# Side-chain replacements in a helical minibinder against a nuclear transport factor 2 family protein

The face of a β-sheet poses a mixed chemical problem: a binder must cover nonpolar side chains while offering partners to the charges and backbone groups that it screens from water. Here the sheet belonged to a nuclear transport factor 2 family protein from Alphaproteobacteria, and the binder was a 63-residue helical design.

Target sequence: MSSADVEREALAAVDRYLVALNARNTEAIRDAFNFPHARIGARGTLVRYETPADYRFENFLNTVSADGWDHTKWDRTQVVFASQGKAHVAVDFTRYRKDGSAIGKYFSLYVVTNKDGHWGIQFGSGNGG

Starting binder sequence: MSEERLRRHVEILLRAFDSERSAGVDEEAILEFYREMLSTFLDDEADVERVFAAFLEALRRRR

Co-folded model of the target and the binder:
Amino acid sequence: MSSADVEREALAAVDRYLVALNARNTEAIRDAFNFPHARIGARGTLVRYETPADYRFENFLNTVSADGWDHTKWDRTQVVFASQGKAHVAVDFTRYRKDGSAIGKYFSLYVVTNKDGHWGIQFGSGNGG
Amino acid sequence: MSEERLRRHVEILLRAFDSERSAGVDEEAILEFYREMLSTFLDDEADVERVFAAFLEALRRRR
């Protein structure tokens, strides 16, 4: 698979996550990940989902509901490293309320992997949840 | 791993670290997670050690 193909697949996986998150579609979010999926949770501890069933979308909602979260936009996505079957994607993004006002600007780092032909986000680091 | 690629890795790790610290995540938890994350992304253990060591040095120099 060419370097350009790896970058395209990694960016597509990160975009699928955004679309699924904004649609509040838990199954689509699970599909945008590869498992085991790990990130640092809102309580400052490692969160590891061994299987798709372990992922709970309501944890995200509980974190952002007080701010009035309605949707997220990727402001900039960039593949910062790519190799065969792996890519590192940096994302600058903004969270919005329903009225279109901005909640804030954020940064996340995603490790995207190809597991048996499936490209998904396997590790994430950023805004604590 | 080239010096340019090393510097780019460290720069991105520092941005992500700062984002987690701004969210109140404990430094020790971030460092533990990043070592695991790098091991998954980089196949060469020497590269993992080199990137992580450079990242730690960059953090120390900020003080």
């Amino acid at each position: 698979m060419s370097s350009a193909d790896v970058e395209r697949e990694a960016l597509a996986a990160v975009d699928r996550y955004l679309v699924a998150l904004n649609a509040r579609n838990t199954e689509a979010i699970r599909d945008a990940f590869n498992f085991p999926h790990a990130r640092i949770g809102a309580r400052g501890t490692l969160v590891r989902y061994e299987t798709p069933a372990d992922y709970r979308f309501e944890n995200f909602l509980n974190t952002v509901s007080a701010d009035g979260w309605d949707h997220t936009k990727w402001d900039r996505t960039q593949v910062v490293f790519a190799s065969q079957g792996k890519a590192h994607v940096a994302v600058d993004f903004t969270r919005y309320r329903k009225d279109g006002s901005a909640i804030g600007k954020y940064f996340s780092l995603y490790v995207v992997t190809n597991k048996d032909g499936h490209w998904g986000i396997q590790f994430g680091s950023g805004n604590g949840g | 791993m080239s010096e340019e690629r090393l510097r780019r890795h460290v720069e991105i790790l520092l941005r992500a670290f700062d984002s987690e610290r701004s969210a109140g995540v404990d430094e020790e938890a971030i460092l533990e997670f990043y070592r695991e994350m790098l091991s998954t992304f980089l196949d060469d253990e020497a590269d993992v050690e080199r990137v992580f060591a450079a990242f730690l040095e960059a953090l120390r120099r900020r003080r």

None of these binders was made or assayed; all structures and binding effects were computed.

At the start, the binder's first helix lay over target Val80, Phe81, Phe107 and Leu109, and its second over target Ile40, Val111 and Phe123. Binder Arg15, Glu36 and Asp43 formed salt bridges with target Asp92, Arg48 and Lys86, respectively. Each variant was made from, and compared with, the best design so far, called the incumbent.

## R5F

R5F left predicted binding unchanged. In the first helix, Arg5 had only grazed target Phe81 and Ala82. Phenylalanine rested against Phe81, but this aromatic pairing brought no evident benefit and was not retained.

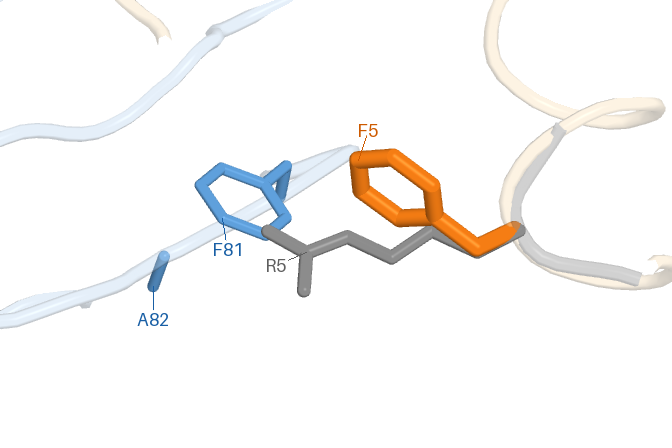
R5F beside target Phe81 and Ala82, with the old side chain gray, the new one orange and target residues blue. In every panel, a dashed line is a polar contact in that particular model; the text follows the consensus of the predictions, so the two can differ.

## S19Q

The S19Q variant scored level with the starting design, which stayed the incumbent. Ser19, in the first helix, hydrogen-bonded to the backbone of target Phe107. Glutamine kept that bond, added one to the Gly126 backbone and reached target Tyr106. The cost of ordering a longer side chain may have offset these gains.

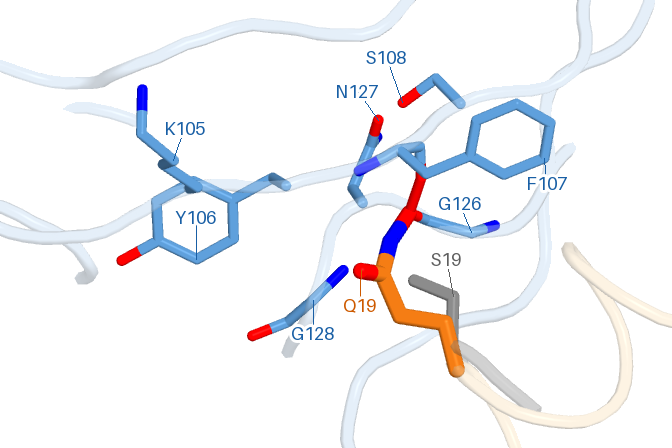
S19Q with target Tyr106, Phe107 and Gly126.

## R5V

Predicted binding was unchanged by R5V, and arginine stayed. Like phenylalanine, valine made firmer contact with target Phe81, which binder Met1 now touched too. Extra nonpolar contact here appeared to matter little.

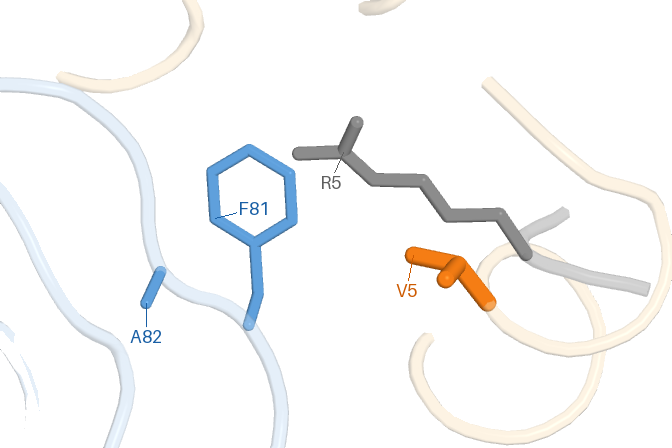
R5V near target Phe81 and Ala82.

## F33D

F33D was predicted to impair binding severely. From the second helix, Phe33 had covered target Ala38, Arg39, Ile40, Leu46, Phe123 and Gly124. With aspartate, the binder could not be placed reliably. A short carboxylate probably could neither fill this largely nonpolar patch nor repay the cost of shedding water.

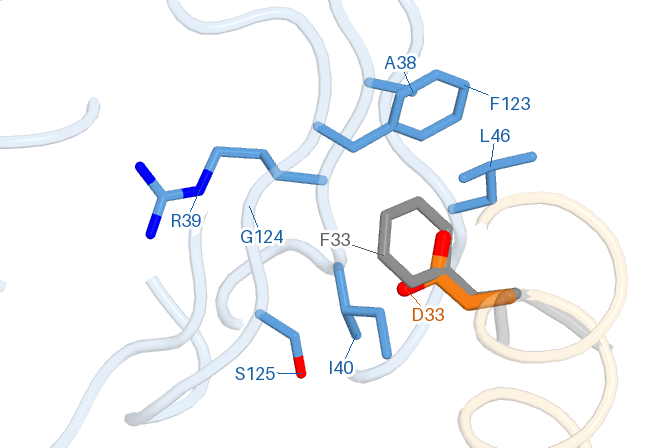
F33D drawn on the incumbent's pose, with target Ile40, Leu46 and Phe123.

## A16I+E20Q+T40V

The combination A16I+E20Q+T40V scored below the incumbent. In the first helix, Ile16 reached beyond target Phe107 to Leu109 and Ser125, while Gln20 kept glutamate's hydrogen bonds but left target Ile40. In the second, Val40 engaged target Lys86 and Phe123. Binder Ile30 also lost target Ile40, and binder Tyr34 its hydrogen bond to Ser125. No single replacement could be blamed.

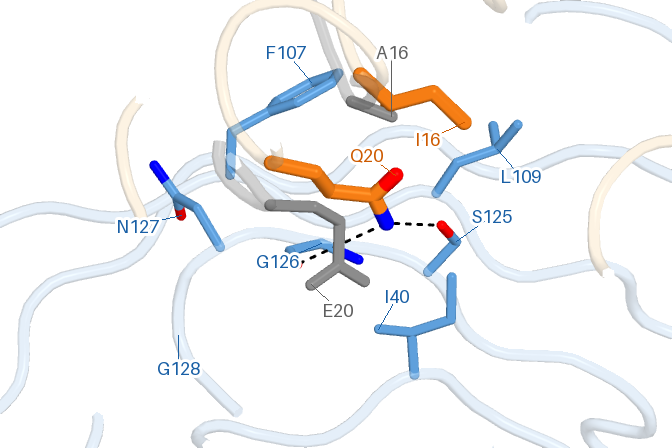
E20Q and A16I with target Ile40, Phe107, Leu109 and Ser125.

## F41L

F41L greatly improved predicted binding and gave a new incumbent. At the end of the second helix, Phe41 had contacted only target Val111. Leucine kept that contact and also met target Phe81, Ala87 and His88. Its smaller, branched side chain apparently fitted among these residues better than a rigid ring.

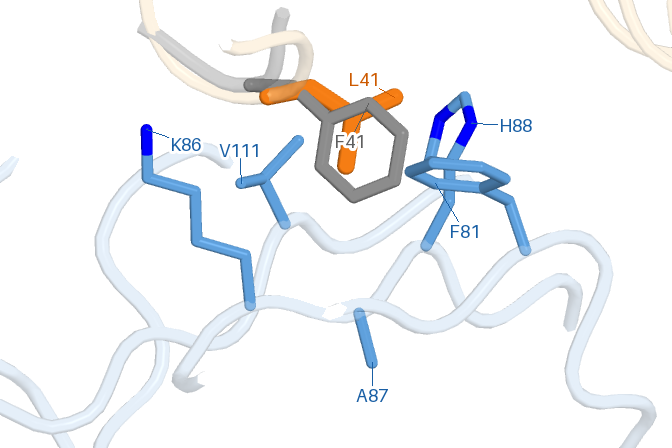
F41L among target Phe81, Ala87, His88 and Val111.

## L41W

With L41W, the binder was predicted to bind far more weakly, so leucine stayed. Tryptophan touched target His88 and Val111 but lost Phe81 and Ala87, suggesting that shape mattered more here than nonpolar area.

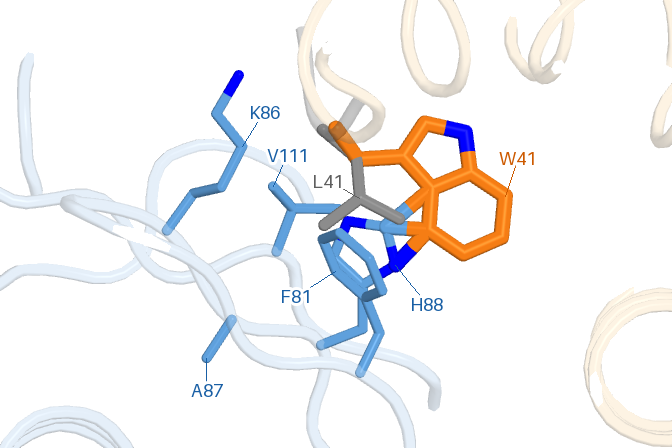
L41W among target Phe81, Ala87, His88 and Val111.

## A16V+F33S+E36R

Predicted binding was sharply reduced by A16V+F33S+E36R, and no dependable arrangement of the complex emerged. Serine removed the broad contact of Phe33, while Arg36 put a positive charge where glutamate had paired with target Arg48. The earlier F33D result made the missing ring a plausible cause, although neither the charge reversal nor the larger Val16 could be excluded.

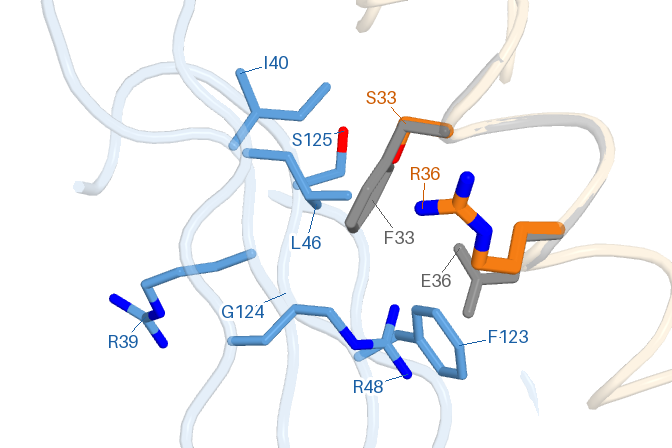
F33S and E36R drawn on the incumbent's pose, with target Ile40, Arg48 and Phe123.

## R5M+E20K+T40F

R5M+E20K+T40F was predicted to impair binding. Met5 only brushed target Phe81, and Lys20 lost glutamate's hydrogen bonds to target Ser125 and the Gly126 backbone. Binder Phe40 gained target Val111, Thr113 and Gln122, but neighbouring Leu41 lost target Ala87. Lysine's inability to accept hydrogen bonds through its side chain, or crowding by the new ring, could have contributed.

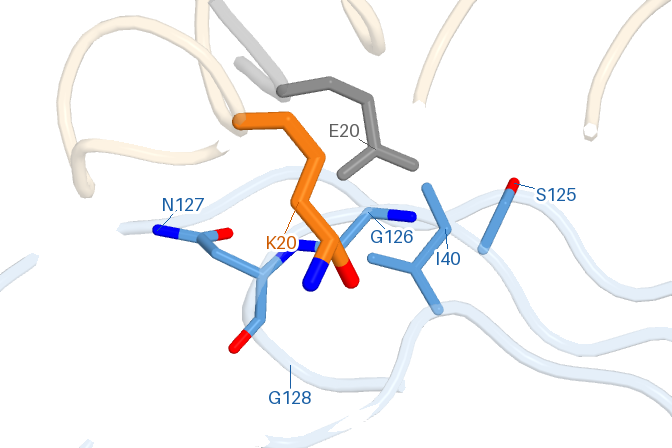
E20K with target Ile40, Ser125 and Gly126.

## E20D

E20D made no appreciable difference to predicted binding and was not adopted. The shorter acid still touched target Ile40 and bonded to the Gly126 backbone. Both it and binder Tyr34 lacked the former hydrogen bonds to target Ser125, which therefore seemed dispensable in this setting.

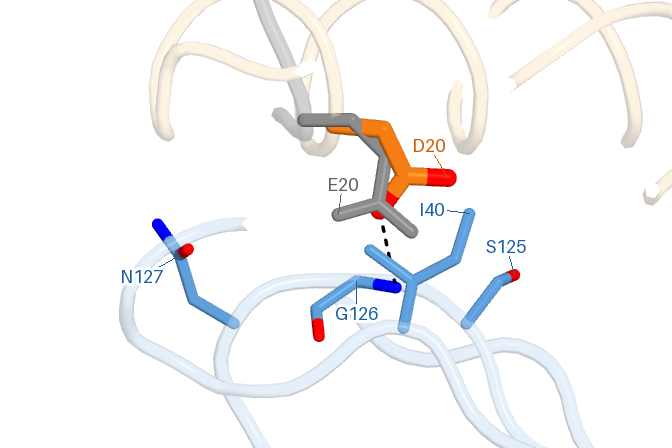
E20D with target Ile40, Ser125, Gly126 and Asn127.

## H9W

The H9W variant scored far below the incumbent. His9, in the first helix, had rested on target Phe81, whereas tryptophan lay against target His88. Binder Leu41 also lost Phe81, and Ala16 and Glu36 lost target Leu109 and Phe123, respectively. Despite some new contacts elsewhere, the bulky indole seemed to unsettle both helices.

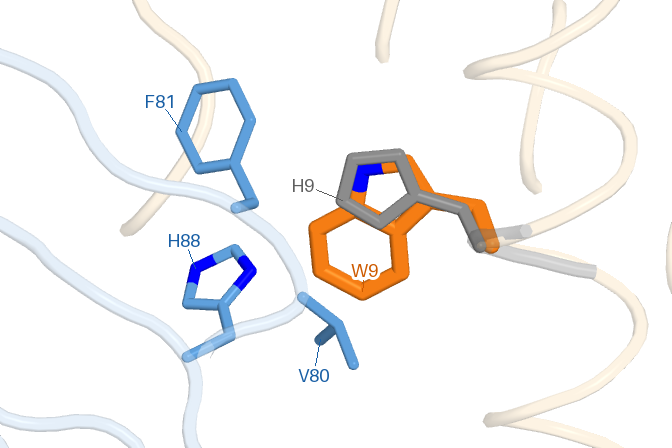
H9W near target Val80, Phe81 and His88.

## I12V

I12V was predicted to improve binding and was carried forward alongside F41L. Valine, one carbon smaller, met the same target residues from the first helix: Val80, Phe107 and Leu109. The only gain was packing between binder Tyr34 and target Ser125, also seen in poorer variants, so the contacts did not explain the result.

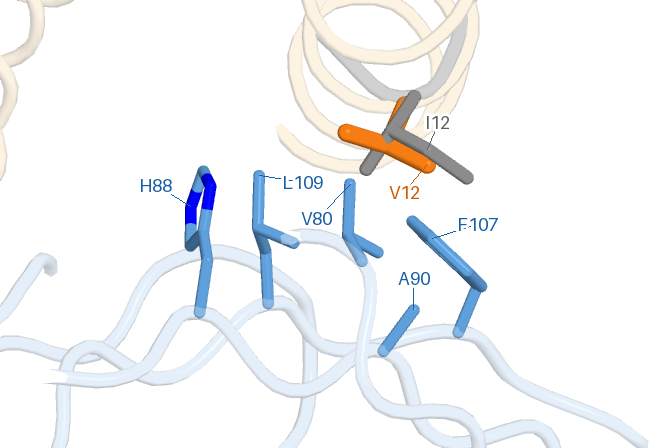
I12V with target Val80, Phe107 and Leu109.

## E20D in the Val12 background

On the new incumbent, E20D again left predicted binding unchanged, and glutamate stayed. Aspartate gave up target Ser125 but preserved the Ile40 contact and the Gly126 backbone bond. Either acid seemed adequate.

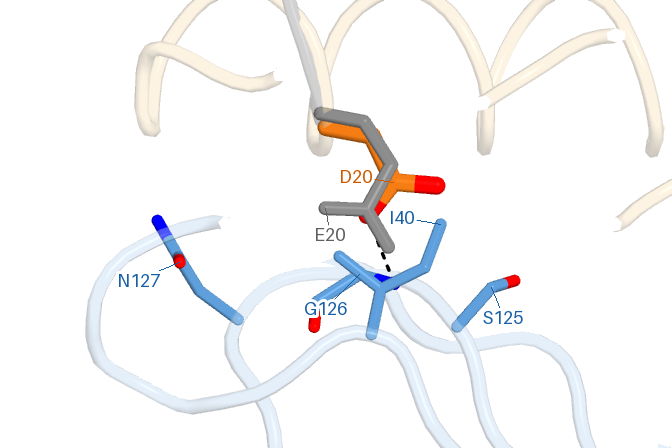
E20D beside target Ile40, Ser125 and Gly126.

## L41F

The reversion L41F greatly reduced predicted binding. Phenylalanine again touched only target Val111, abandoning Phe81, Ala87 and His88. Leucine's advantage thus persisted with valine at binder position 12.

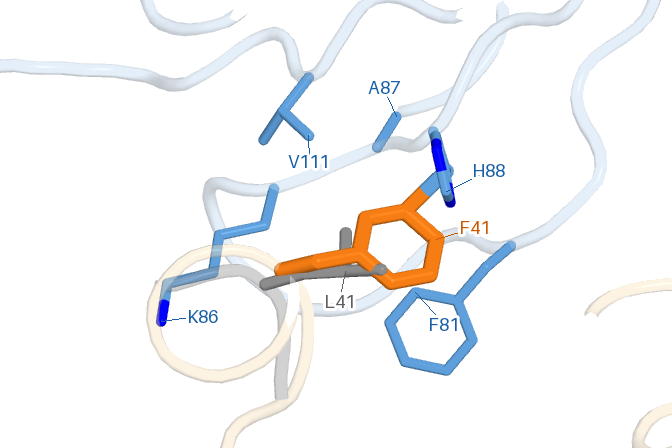
L41F with target Phe81, Ala87, His88 and Val111.

## S22E

S22E scored on a par with the incumbent and was not kept. At this end of the first helix, neither residue made lasting contact with the target, so the added charge probably remained in solvent.

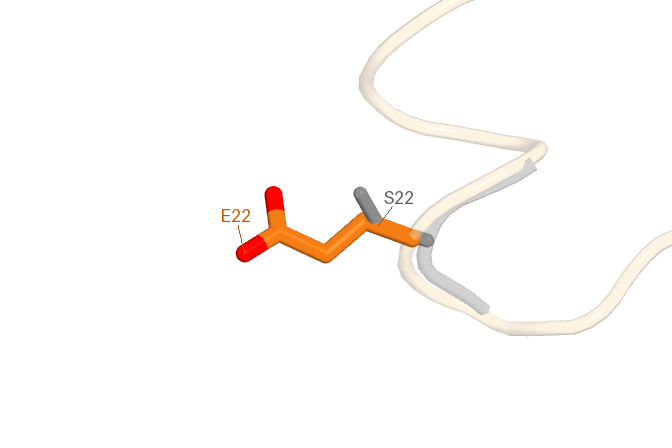
S22E, with no target residue near enough to be drawn.

## E20P+F33I+L42F

The E20P+F33I+L42F variant was predicted to bind much more weakly. Pro20 lost all of glutamate's steady contacts, and proline also tends to disrupt helices. Ile33 retained only target Ile40 and Leu46 from the patch that the ring had covered, while Phe42, in a loop, touched target Phe81 as leucine had. The first two replacements were the likelier causes, though neither was tested alone.

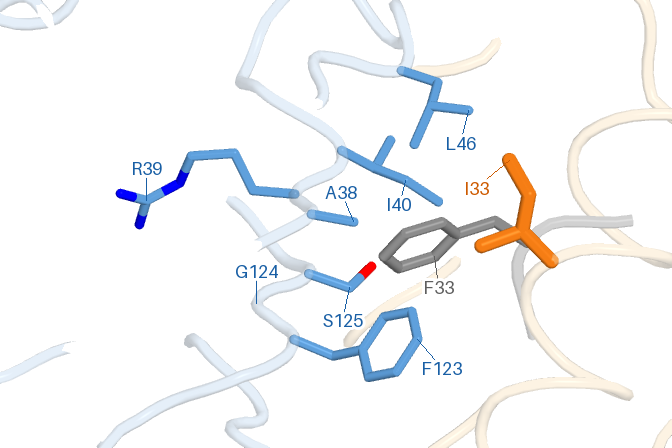
F33I with target Ala38, Ile40, Leu46 and Phe123.

## T40W

Predicted binding was reduced by T40W. Tryptophan preserved the bond from the binder backbone to target Lys86 and the contact with Phe123, and it added target Gln122. No lost contact accounted for the decline; the large ring may simply have been awkward to accommodate.

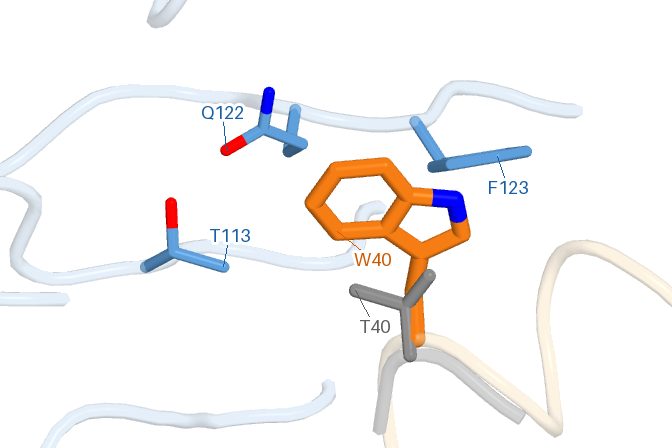
T40W beside target Thr113, Gln122 and Phe123.

## E20D+V25A+T40A

With E20D+V25A+T40A, the binder was predicted to bind more tightly, and all three replacements entered the incumbent. Asp20 kept the hydrogen bonds to target Ser125 and Gly126 and added one to the Asn127 backbone. Ala25, in the loop between the helices, released target Ile40 but retained Gly44, while Ala40 preserved threonine's contacts. Binder Ser19 gained a bond to the Gly126 backbone.

Because E20D alone had twice been neutral, the gain probably required at least one of the alanines. Smaller side chains may have let the binder settle more closely against the target loop.

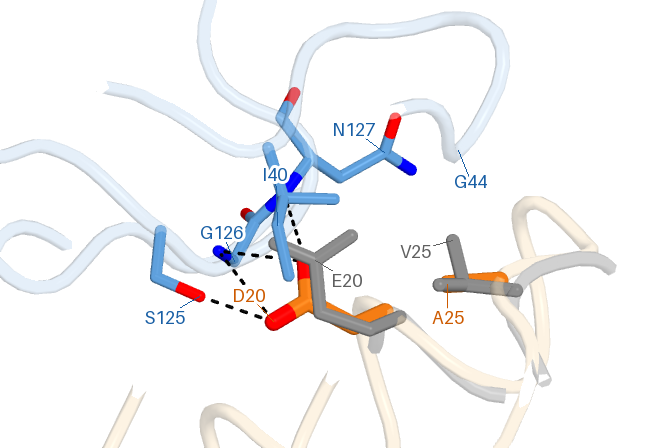
E20D and V25A with target Ile40, Gly44, Ser125, Gly126 and Asn127.

## L41F in the Ala40 background

Repeated in this setting, L41F scored below the incumbent. The ring now reached target Phe81, Lys86, Ala87 and His88, but lost Val111; binder Val12 and Leu42 also lost target Phe107 and Phe81, respectively. Of the residues tried at position 41, only leucine spanned both Phe81 and Val111, which may explain its consistent advantage.

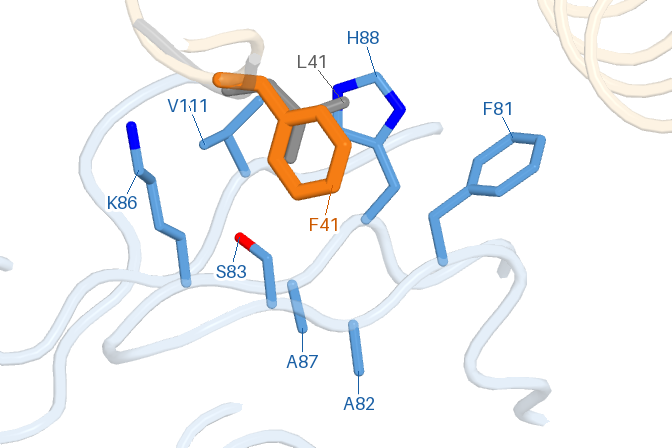
L41F among target Phe81, Lys86, Ala87, His88 and Val111.

## I12V+E20D+V25A+T40A+F41L

The best design overall carried I12V+E20D+V25A+T40A+F41L. It scored far above the starting design, and its interface was modelled with confidence.

Final binder sequence: MSEERLRRHVEVLLRAFDSDRSAGADEEAILEFYREMLSALLDDEADVERVFAAFLEALRRRR

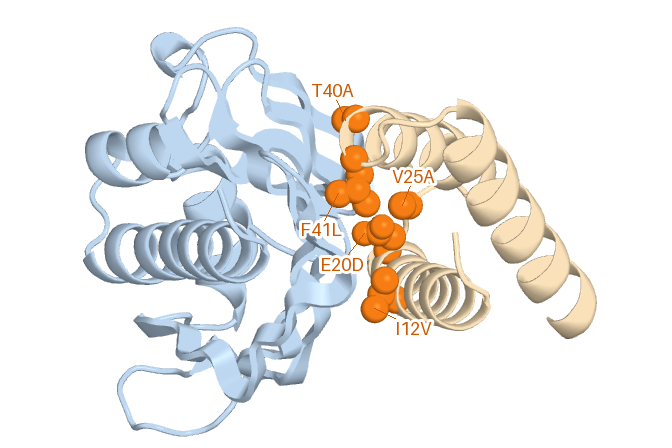
The final complex, with the target pale blue, the binder pale orange and side chains that differ from the start as orange spheres.

The predictions favored nonpolar side chains matched in shape to each part of the sheet. The clearest cases were binder Phe33, over target Ile40, Leu46 and Phe123, and binder Leu41, between target Phe81 and Val111. Valine was preferred to isoleucine at binder position 12, and histidine to tryptophan at 9. Alanines at 25 and 40 were favored as part of a combination.

Around this core, the better-scoring designs kept an acid at binder position 20 to hydrogen-bond with the target backbone at Gly126. They also retained the salt bridges of binder Arg15, Glu36 and Asp43, although these were never probed individually. Binder positions 5, 19 and 22 tolerated the single replacements tried.

The predictions argued against aromatic rings at position 41, tryptophan at 9 or 40, and loss of the ring at 33. Lysine and proline at 20 were also suspect, though seen only in combinations. On this surface, added bulk alone never improved predicted binding, and every gain came with smaller side chains that preserved most existing contacts.